Researcher: The target is a bacterial cyclopropane-fatty-acyl-phospholipid synthase.

Target sequence: MFEHVGAKNYLTYLQKVHHCLKDDGMFLLHTIGSNITNLSVDPWVAKYIFPHGSLPSIMQIGAATEKLFIMEDWHNFGADYSKTLMAWHNNFNHNWNELKAQYDSRFYRMWNYYLLSCASTFRTRQTQLWQIVFSKNGIKKGYQAPRL

Starting minibinder: SSFFMMLVAVYDPESGKLIVFSPNGEFVARYSRKSGSLEIDSSLPEEQKEMLRLQVRLYLPRLIRSS

The predicted pose of the binder on its target:
């Protein structure tokens, strides 16, 4: 029997946001996402990258925001994020001599593995990075997304 | 501690403040446009703070360009 803990948590969370947001308010949802509801991933990824449940899907976000918000903009950074993670990986290794007073070698290896594994999942388009702008009641003249 | 998979960023143009919450609704960070300061929950691990500093740069352009 499969439990829908992630989807229930999304609805509860977004109802709280709706209650607290001003009538002309907006918020940005920043999340890793999937094109497949309940995406099956290897156990290491599930344990260390998604420890609080399954990756939200387009369908789950849609269901959780239904009748609560107007979606103003949905931006997918997935491919670009792989480049960002690789840059972060390089910067982390460049600065490691300054950081190793705070972190041991086991953390160093685990963090590098995490960054490279995440970059790979975004590069292969297995996962996405979404920034979604919602408004409570809509923007009178429409939302103007920042241009590239 | 867990990495942030989902974050909500709310911007108040009158105060010039951006407030970032975890999926549980807990405060994570505050940015003040007027002072330029970024305040991150001091109890967070340093690697999560570094990741969050990067992510705030992605949030601000989405929210603050509405006049």
């Amino acid at each position: 029997m499969f439990e829908h803990v992630g989807a229930k948590n999304y609805l509860t969370y977004l109802q709280k946001v709706h209650h607290c947001l001003k009538d002309d308010g907006m918020f940005l949802l920043h999340t890793i996402g999937s094109n497949i509801t309940n995406l099956s991933v290897d156990p290491w990824v599930a344990k260390y990258i998604f420890p609080h449940g399954s990756l939200p899907s387009i369908m789950q976000i849609g269901a959780a925001t239904e009748k609560l918000f107007i979606m103003e903009d949905w931006h997918n950074f997935g491919a670009d994020y792989s480049k960002t993670l690789m840059a972060w990986h390089n910067n982390f290794n460049h600065n490691w001599n300054e950081l190793k007073a705070q972190y041991d070698s086991r953390f160093y290896r685990m963090w590098n593995y995490y960054l490279l594994s995440c970059a790979s999942t975004f590069r292969t388009r297995q996962t996405q990075l979404w920034q979604i702008v919602f408004s409570k009641n809509g923007i009178k003249k429409g939302y103007q997304a920042p241009r590239l | 501690s867990s990495f942030f998979m989902m974050l909500v960023a709310v911007y108040d143009p009158e105060s010039g403040k951006l407030i970032v919450f975890s999926p549980n609704g807990e405060f994570v960070a505050r940015y003040s446009r007027k002072s330029g300061s970024l305040e991150i929950d001091s109890s967070l691990p340093e690697e999560q703070k570094e990741m969050l500093r990067l992510q705030v740069r992605l949030y601000l352009p989405r929210l603050i360009r509405s006049s």

Modeller: Every structure and effect on binding here is computed by a structure prediction model, not measured.

Researcher: What do the binder replacements E50D, L54Q and Y59K do?

Modeller: They are expected to hurt. Binder Y59, on the helix, rests against target L28 and H30, whereas lysine lies against target F77 and Q131. Binder R62 also loses its contacts with those last residues, so the lysine may be displacing it. Positions 50 and 54 contribute little before or after.

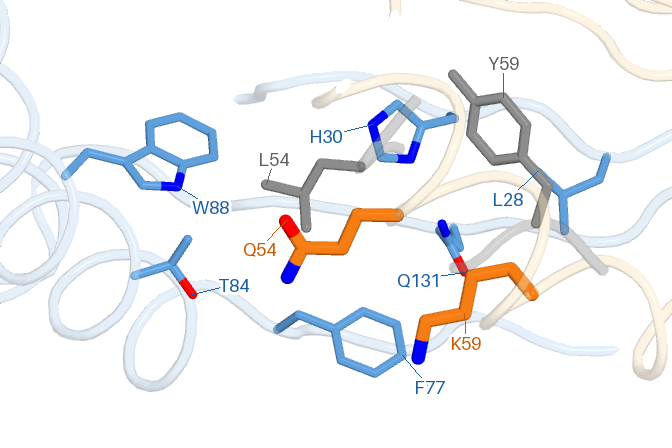
Y59K and L54Q near target L28, H30, F77 and W88, with old side chains gray, new ones orange and target residues blue. Dashes in these pictures mark polar contacts in a single prediction; a bond that most other predictions lack is treated as absent in the text.

Researcher: And V8K with N24L?

Modeller: That mutant is far less likely to bind, by the model, which cannot place it reliably. Binder V8, on the first strand, sits against target Y13 and F27, while binder N24 only grazes that tyrosine. A charge among those rings is a plausible cause, though the replacements aren't separated.

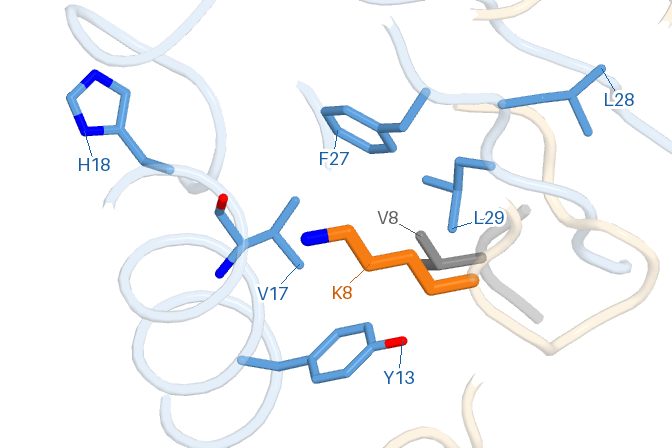
V8K near target Y13 and F27, overlaid on the earlier pose.

Researcher: What about P61E, R62W and R65Y on the helix?

Modeller: The mutant scores far below the parent sequence, with no dependable binding position. All the original residues touch target P146, and binder R62 also hydrogen-bonds to target H75, Q131 and Y143. Tryptophan probably cannot reproduce that network, but the other replacements may share the blame.

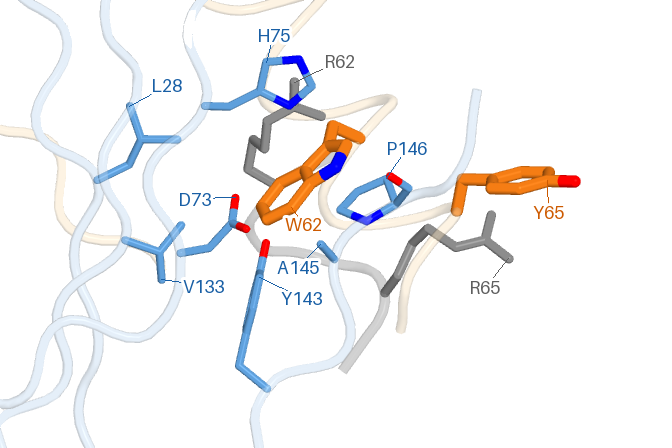
R62W and R65Y near target H75, Y143 and P146, overlaid on the earlier pose.

Researcher: How do F3I and Y11I compare?

Modeller: They score about level with the parent sequence, which stays. Isoleucine in the binder's opening loop keeps phenylalanine's contact with target Y114 and adds target I49, while position 11 still just brushes target M26. The pose shifts, and binder Y59 trades target L28 and H30 for F77 and Y81, so gains and losses may cancel.

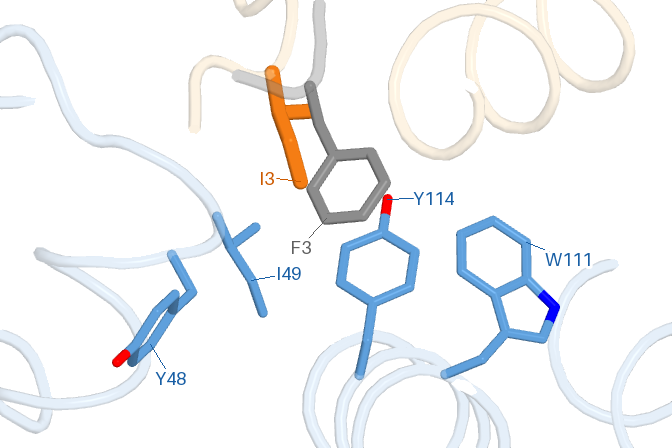
F3I beside target I49 and Y114.

Researcher: What happens with P23A and L54F?

Modeller: This mutant is predicted to bind much more tightly and becomes the parent sequence. Binder L54 hardly reaches target T84 and W88, but phenylalanine settles against the tryptophan, a natural partner for an aromatic ring. Binder Q55 also moves its hydrogen bond from target H30 to Y81. Loop position 23 only skims target Y13 either way, so F54 is the likelier contributor, though it isn't tested alone.

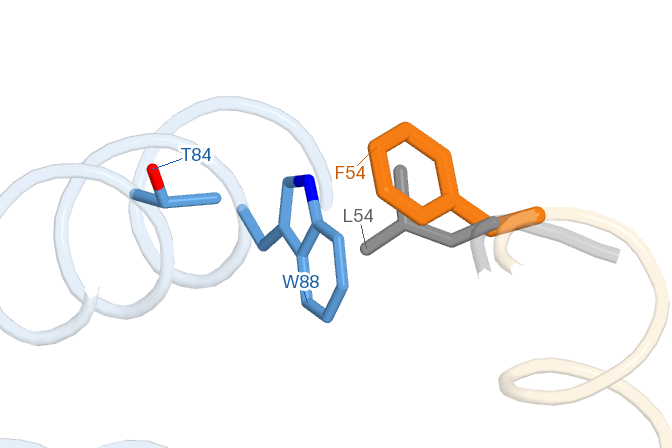
L54F beside target T84 and W88.

Researcher: And F54T with Y59K?

Modeller: Together they are expected to hurt badly. Threonine still touches target W88, but offers much less surface than a ring. At binder position 59, lysine gives up tyrosine's packing with target L28 and its hydrogen bond to target H30, despite reaching target F77 and the backbone of Q131. Losing these aromatic side chains probably loosens the helix's fit.

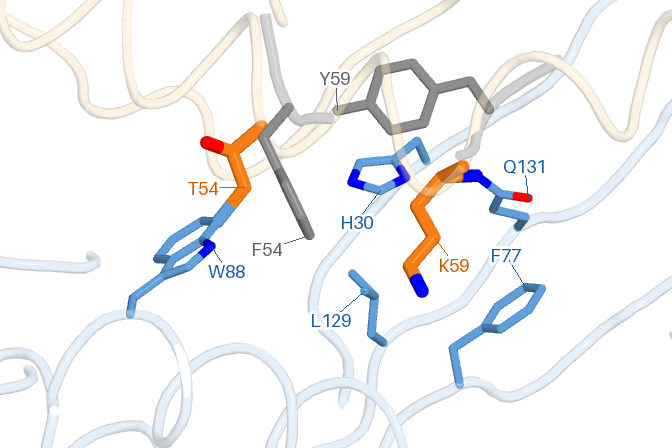
Y59K and F54T near target H30, W88 and Q131, with the old binder overlaid on the new pose.

Researcher: What of A9E, P61K and R62S?

Modeller: The model rates this mutant far less likely to bind and finds no trustworthy placement. In the parent sequence, A9 pairs its backbone with target L28, P61 touches target P146, and R62 now forms a salt bridge with target D73. Serine has neither arginine's reach nor its charge, which could explain the drop, as could the charges introduced alongside it.

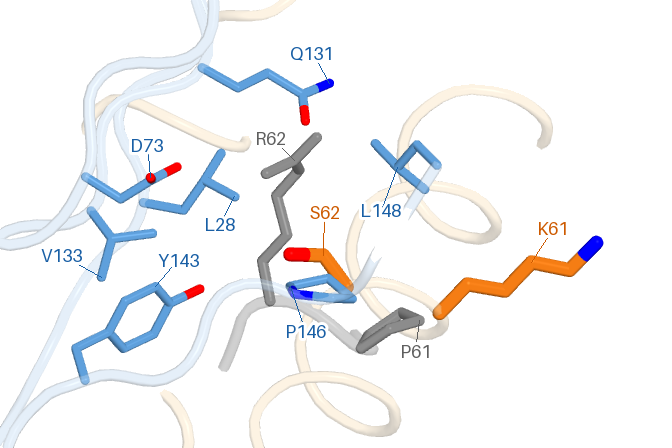
R62S and P61K near target D73, Q131 and P146, overlaid on the earlier pose.

Researcher: How do Y11W and S66Q fare?

Modeller: Binding is predicted to be weaker. Neither original residue holds a steady contact, whereas binder W11 pairs its backbone with target M26, and binder Q66 lies against target M26, Y143 and Q144, hydrogen-bonding to the last one's backbone. Those gains don't explain the result. Losses elsewhere might, including binder M6 with target Y10 and binder E47 with target F107.

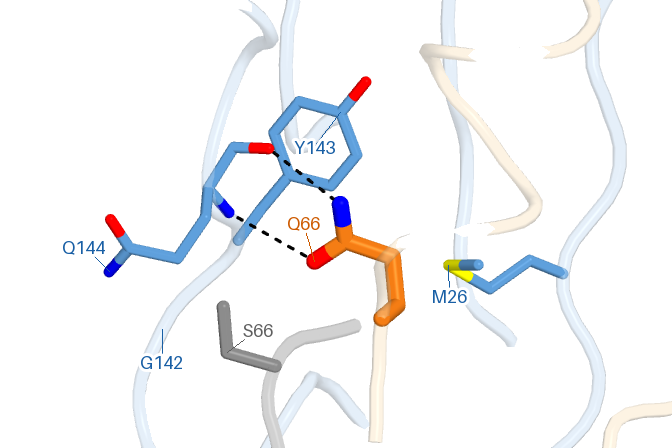
S66Q near target M26, Y143 and Q144, with the old binder overlaid on the new pose.

Researcher: What about A9I and E50P?

Modeller: They are expected to make little difference, and neither is kept. Binder I9 preserves the backbone pairing with target L28 and adds side-chain packing there. Binder E50 barely reaches target Y103, while proline meets target W88. Proline's tendency to strain a helix may offset the extra contact.

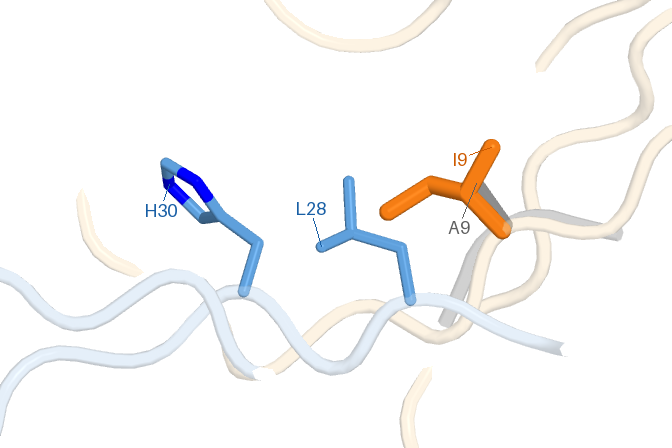
A9I beside target L28 and H30.

Researcher: And S2W, L7H and E14D?

Modeller: That combination scores below the parent sequence, and each position gives something up. Binder W2 loses serine's backbone hydrogen bond to target Y114. Binder H7 keeps the backbone pairing with target H30 but loses leucine's packing against it. Binder D14 drops glutamate's salt bridge to target K22, perhaps because it is shorter.

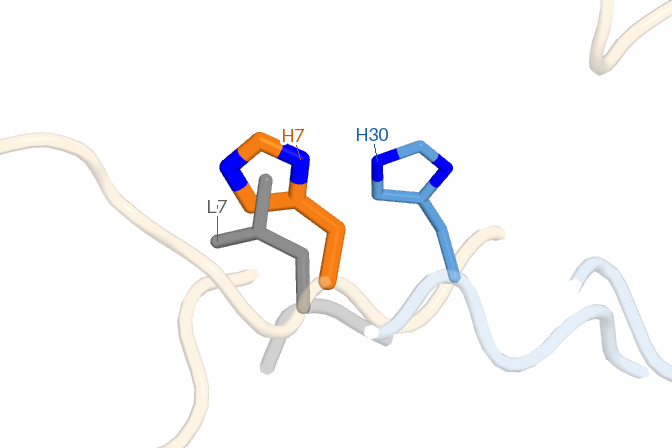
L7H beside target H30.

Researcher: Do F4L and S22M change anything?

Modeller: Predicted binding is about the same, so the parent sequence stands. Binder position 4 makes only glancing contacts, with target I32 as phenylalanine and also with target Y81, Y114 and C118 as leucine. Binder M22 loses serine's backbone hydrogen bond to target Y13, apparently at little cost.

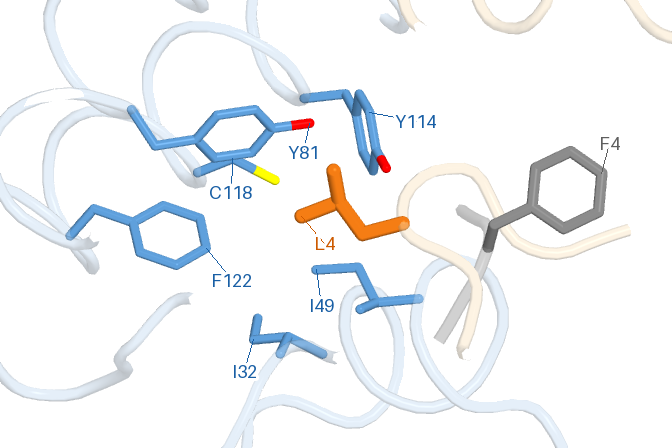
F4L near target I32, Y81, Y114 and C118.

Researcher: What does M6E with R65Y do?

Modeller: It is predicted to bind much more weakly, in a shifted pose. Binder M6 nestles among target Y10, L29, T31 and P56. Glutamate hydrogen-bonds to that tyrosine and threonine but keeps only the threonine packing, and sheltering a charge there may be costly. Binder Y65 also loses arginine's contact with target M26 and its hydrogen bond to the backbone of target D24.

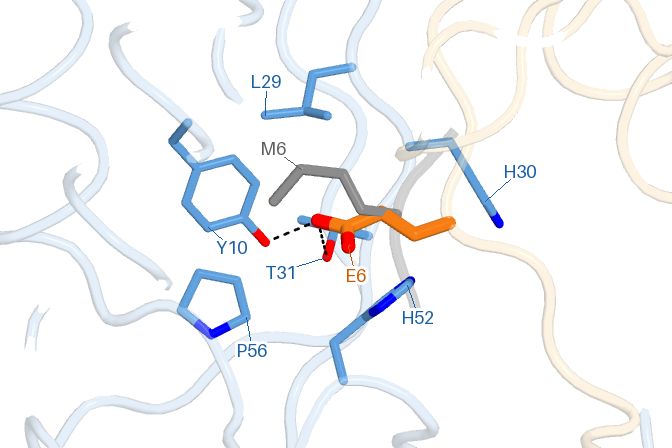
M6E among target Y10, L29, T31 and P56.

Researcher: And F3W with R65D?

Modeller: This pair is expected to hurt. Binder F3 touches target I32, Y114 and C118, while tryptophan keeps only the tyrosine, perhaps fitting less easily. Binder D65 has no lasting contact, so arginine's hold on target D24 and M26 is gone.

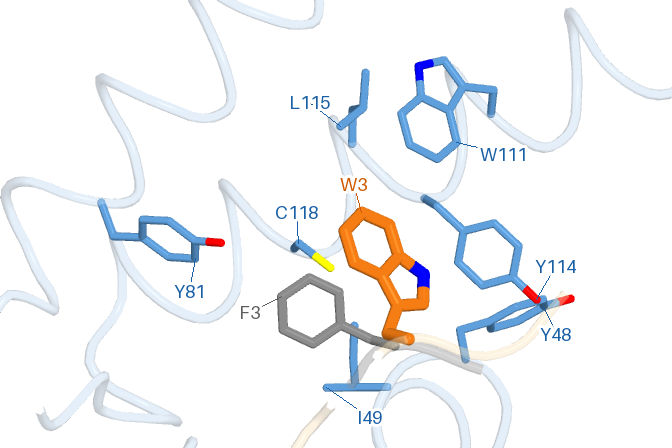
F3W near target I49, Y114 and C118.

Researcher: How about S1D, V10E and R65L?

Modeller: By the model, binding becomes far less likely. Binder D1 loses a backbone hydrogen bond to target Y114, and binder L65 loses arginine's contacts. Binder V10 lightly touches target L21, M26 and F27. Glutamate presses against the phenylalanine, but its charge probably suits that oily patch poorly.

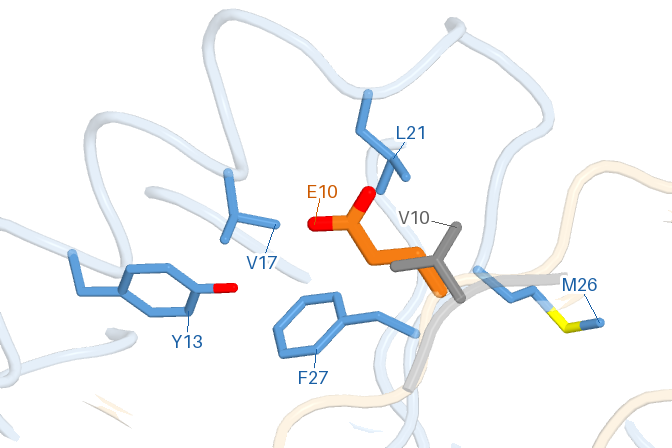
V10E near target L21, M26 and F27.

Researcher: What if Y11W and S66Q come with Y59F?

Modeller: That mutant scores above the parent sequence and takes its place. Binder W11 pairs with and leans on target M26, and binder Q66 again reaches target M26, Y143 and Q144. Binder F59 keeps tyrosine's packing with target L28, H30 and Q131, without the hydrogen bond to the histidine. Since the other replacements hurt without it, Y59F makes the difference in this combination. Perhaps the ring seats better without its hydroxyl, though the contacts don't show why.

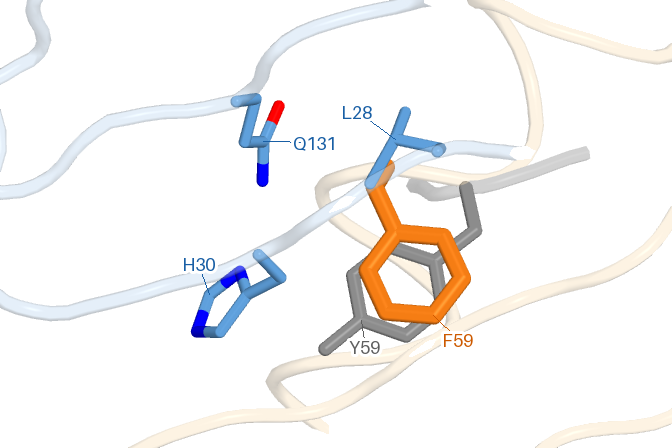
Y59F beside target L28, H30 and Q131.

Researcher: And V8L with Q66L?

Modeller: Much weaker binding is predicted. Binder L8 touches target Y13 and F27 as valine does, though binder S22 loses its hydrogen bond to that tyrosine, possibly through crowding. Binder L66 loses all of glutamine's contacts, including the hydrogen bond to the backbone of target Q144, which a leucine side chain cannot make.

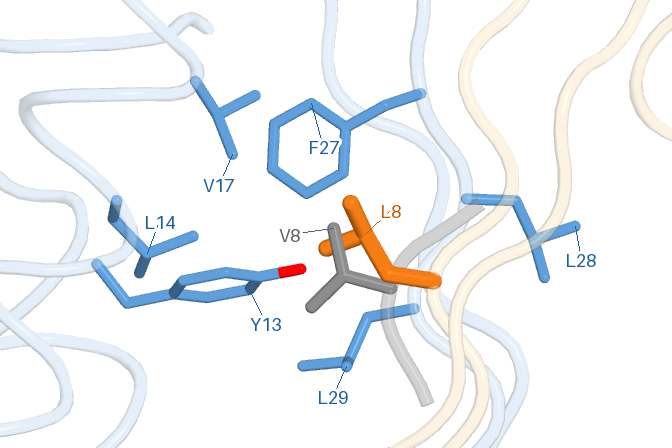
V8L beside target Y13 and F27.

Researcher: What do M6H and V10M give?

Modeller: They are expected to help, and both enter the parent sequence. Binder H6 gives up methionine's contacts with target Y10 and P56, but keeps L29 and T31 and hydrogen-bonds to target Y13 and T31. Unlike glutamate, histidine can do this uncharged. Binder M10 reaches target V17, C20 and L21, apparently filling a hydrophobic patch that valine only grazes. Either replacement could account for the gain.

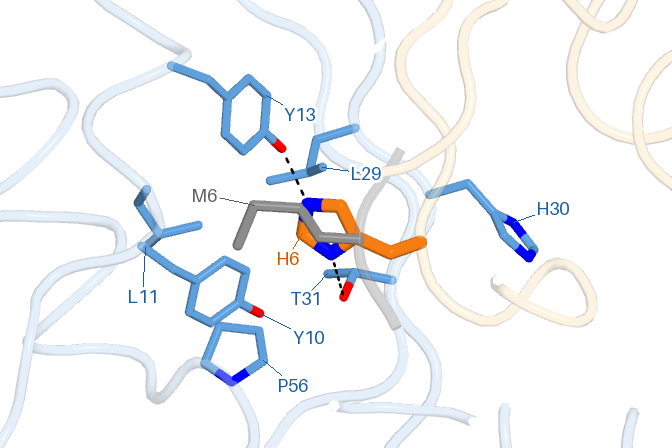
M6H among target Y13, L29 and T31.

Researcher: And D12A with E47H?

Modeller: The mutant scores below the parent sequence. Binder A12 loses aspartate's salt bridge to target K22, though it also removes a like charge near target D24. On the helix, binder H47 keeps glutamate's contacts with target Y103 and W111, trades F92 for F107, and hydrogen-bonds to the tyrosine. The lost salt bridge may outweigh that, and the binder's opening loop also loses contacts with target M110 and Y114.

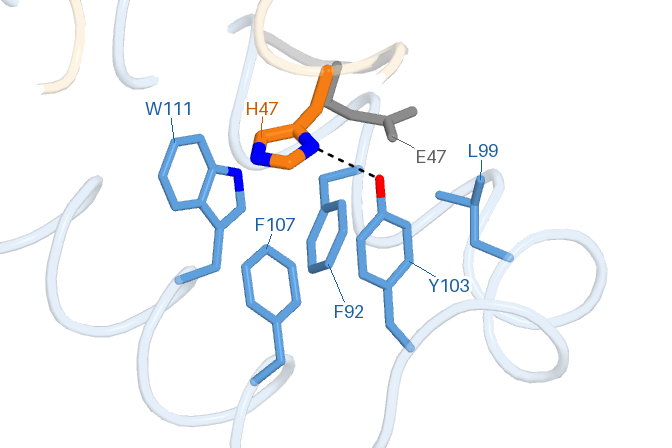
E47H among target F92, Y103, F107 and W111.

Researcher: Which design is best overall?

Modeller: The one carrying M6H, V10M, Y11W, P23A, L54F, Y59F and S66Q. It scores far above the start, with a confidently predicted interface.

Best design: SSFFMHLVAMWDPESGKLIVFSANGEFVARYSRKSGSLEIDSSLPEEQKEMLRFQVRLFLPRLIRQS

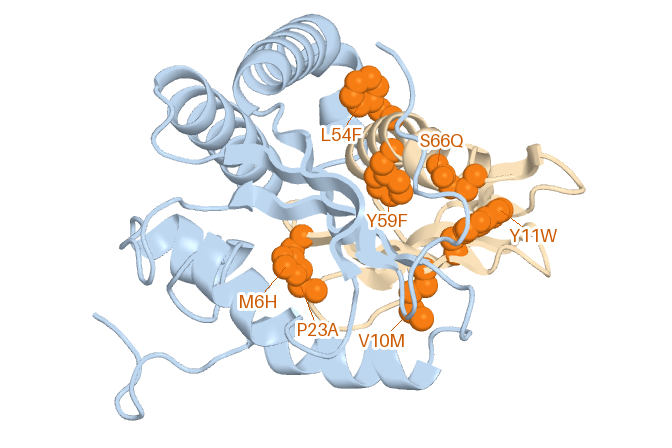
The final complex, with the target pale blue, the binder pale orange and side chains that differ from the start as orange spheres.

Researcher: So what does this target want from a binder?

Modeller: The predictions favor backbone pairing of binder positions 5, 7, 9 and 11 with target I32, H30, L28 and M26. Along that stretch, they prefer histidine at 6, leucine at 7, compact valine at 8, methionine at 10 and aspartate at 12 for target K22. A medium-sized hydrophobic residue at binder position 3 suits target Y114.

On the helix, they favor phenylalanine at 54 against target W88, phenylalanine at 59 against target L28 and H30, and arginine at 62 for target D73, H75 and Q131. Glutamine at 66, reaching target Q144, is favored in company with binder W11 and F59.

They argue against charges at binder positions 6, 8 and 10, lysine at 59, and replacing R62 or R65. These replacements all come in groups, so individual preferences remain inferences, and extra contacts alone do not ensure tighter predicted binding.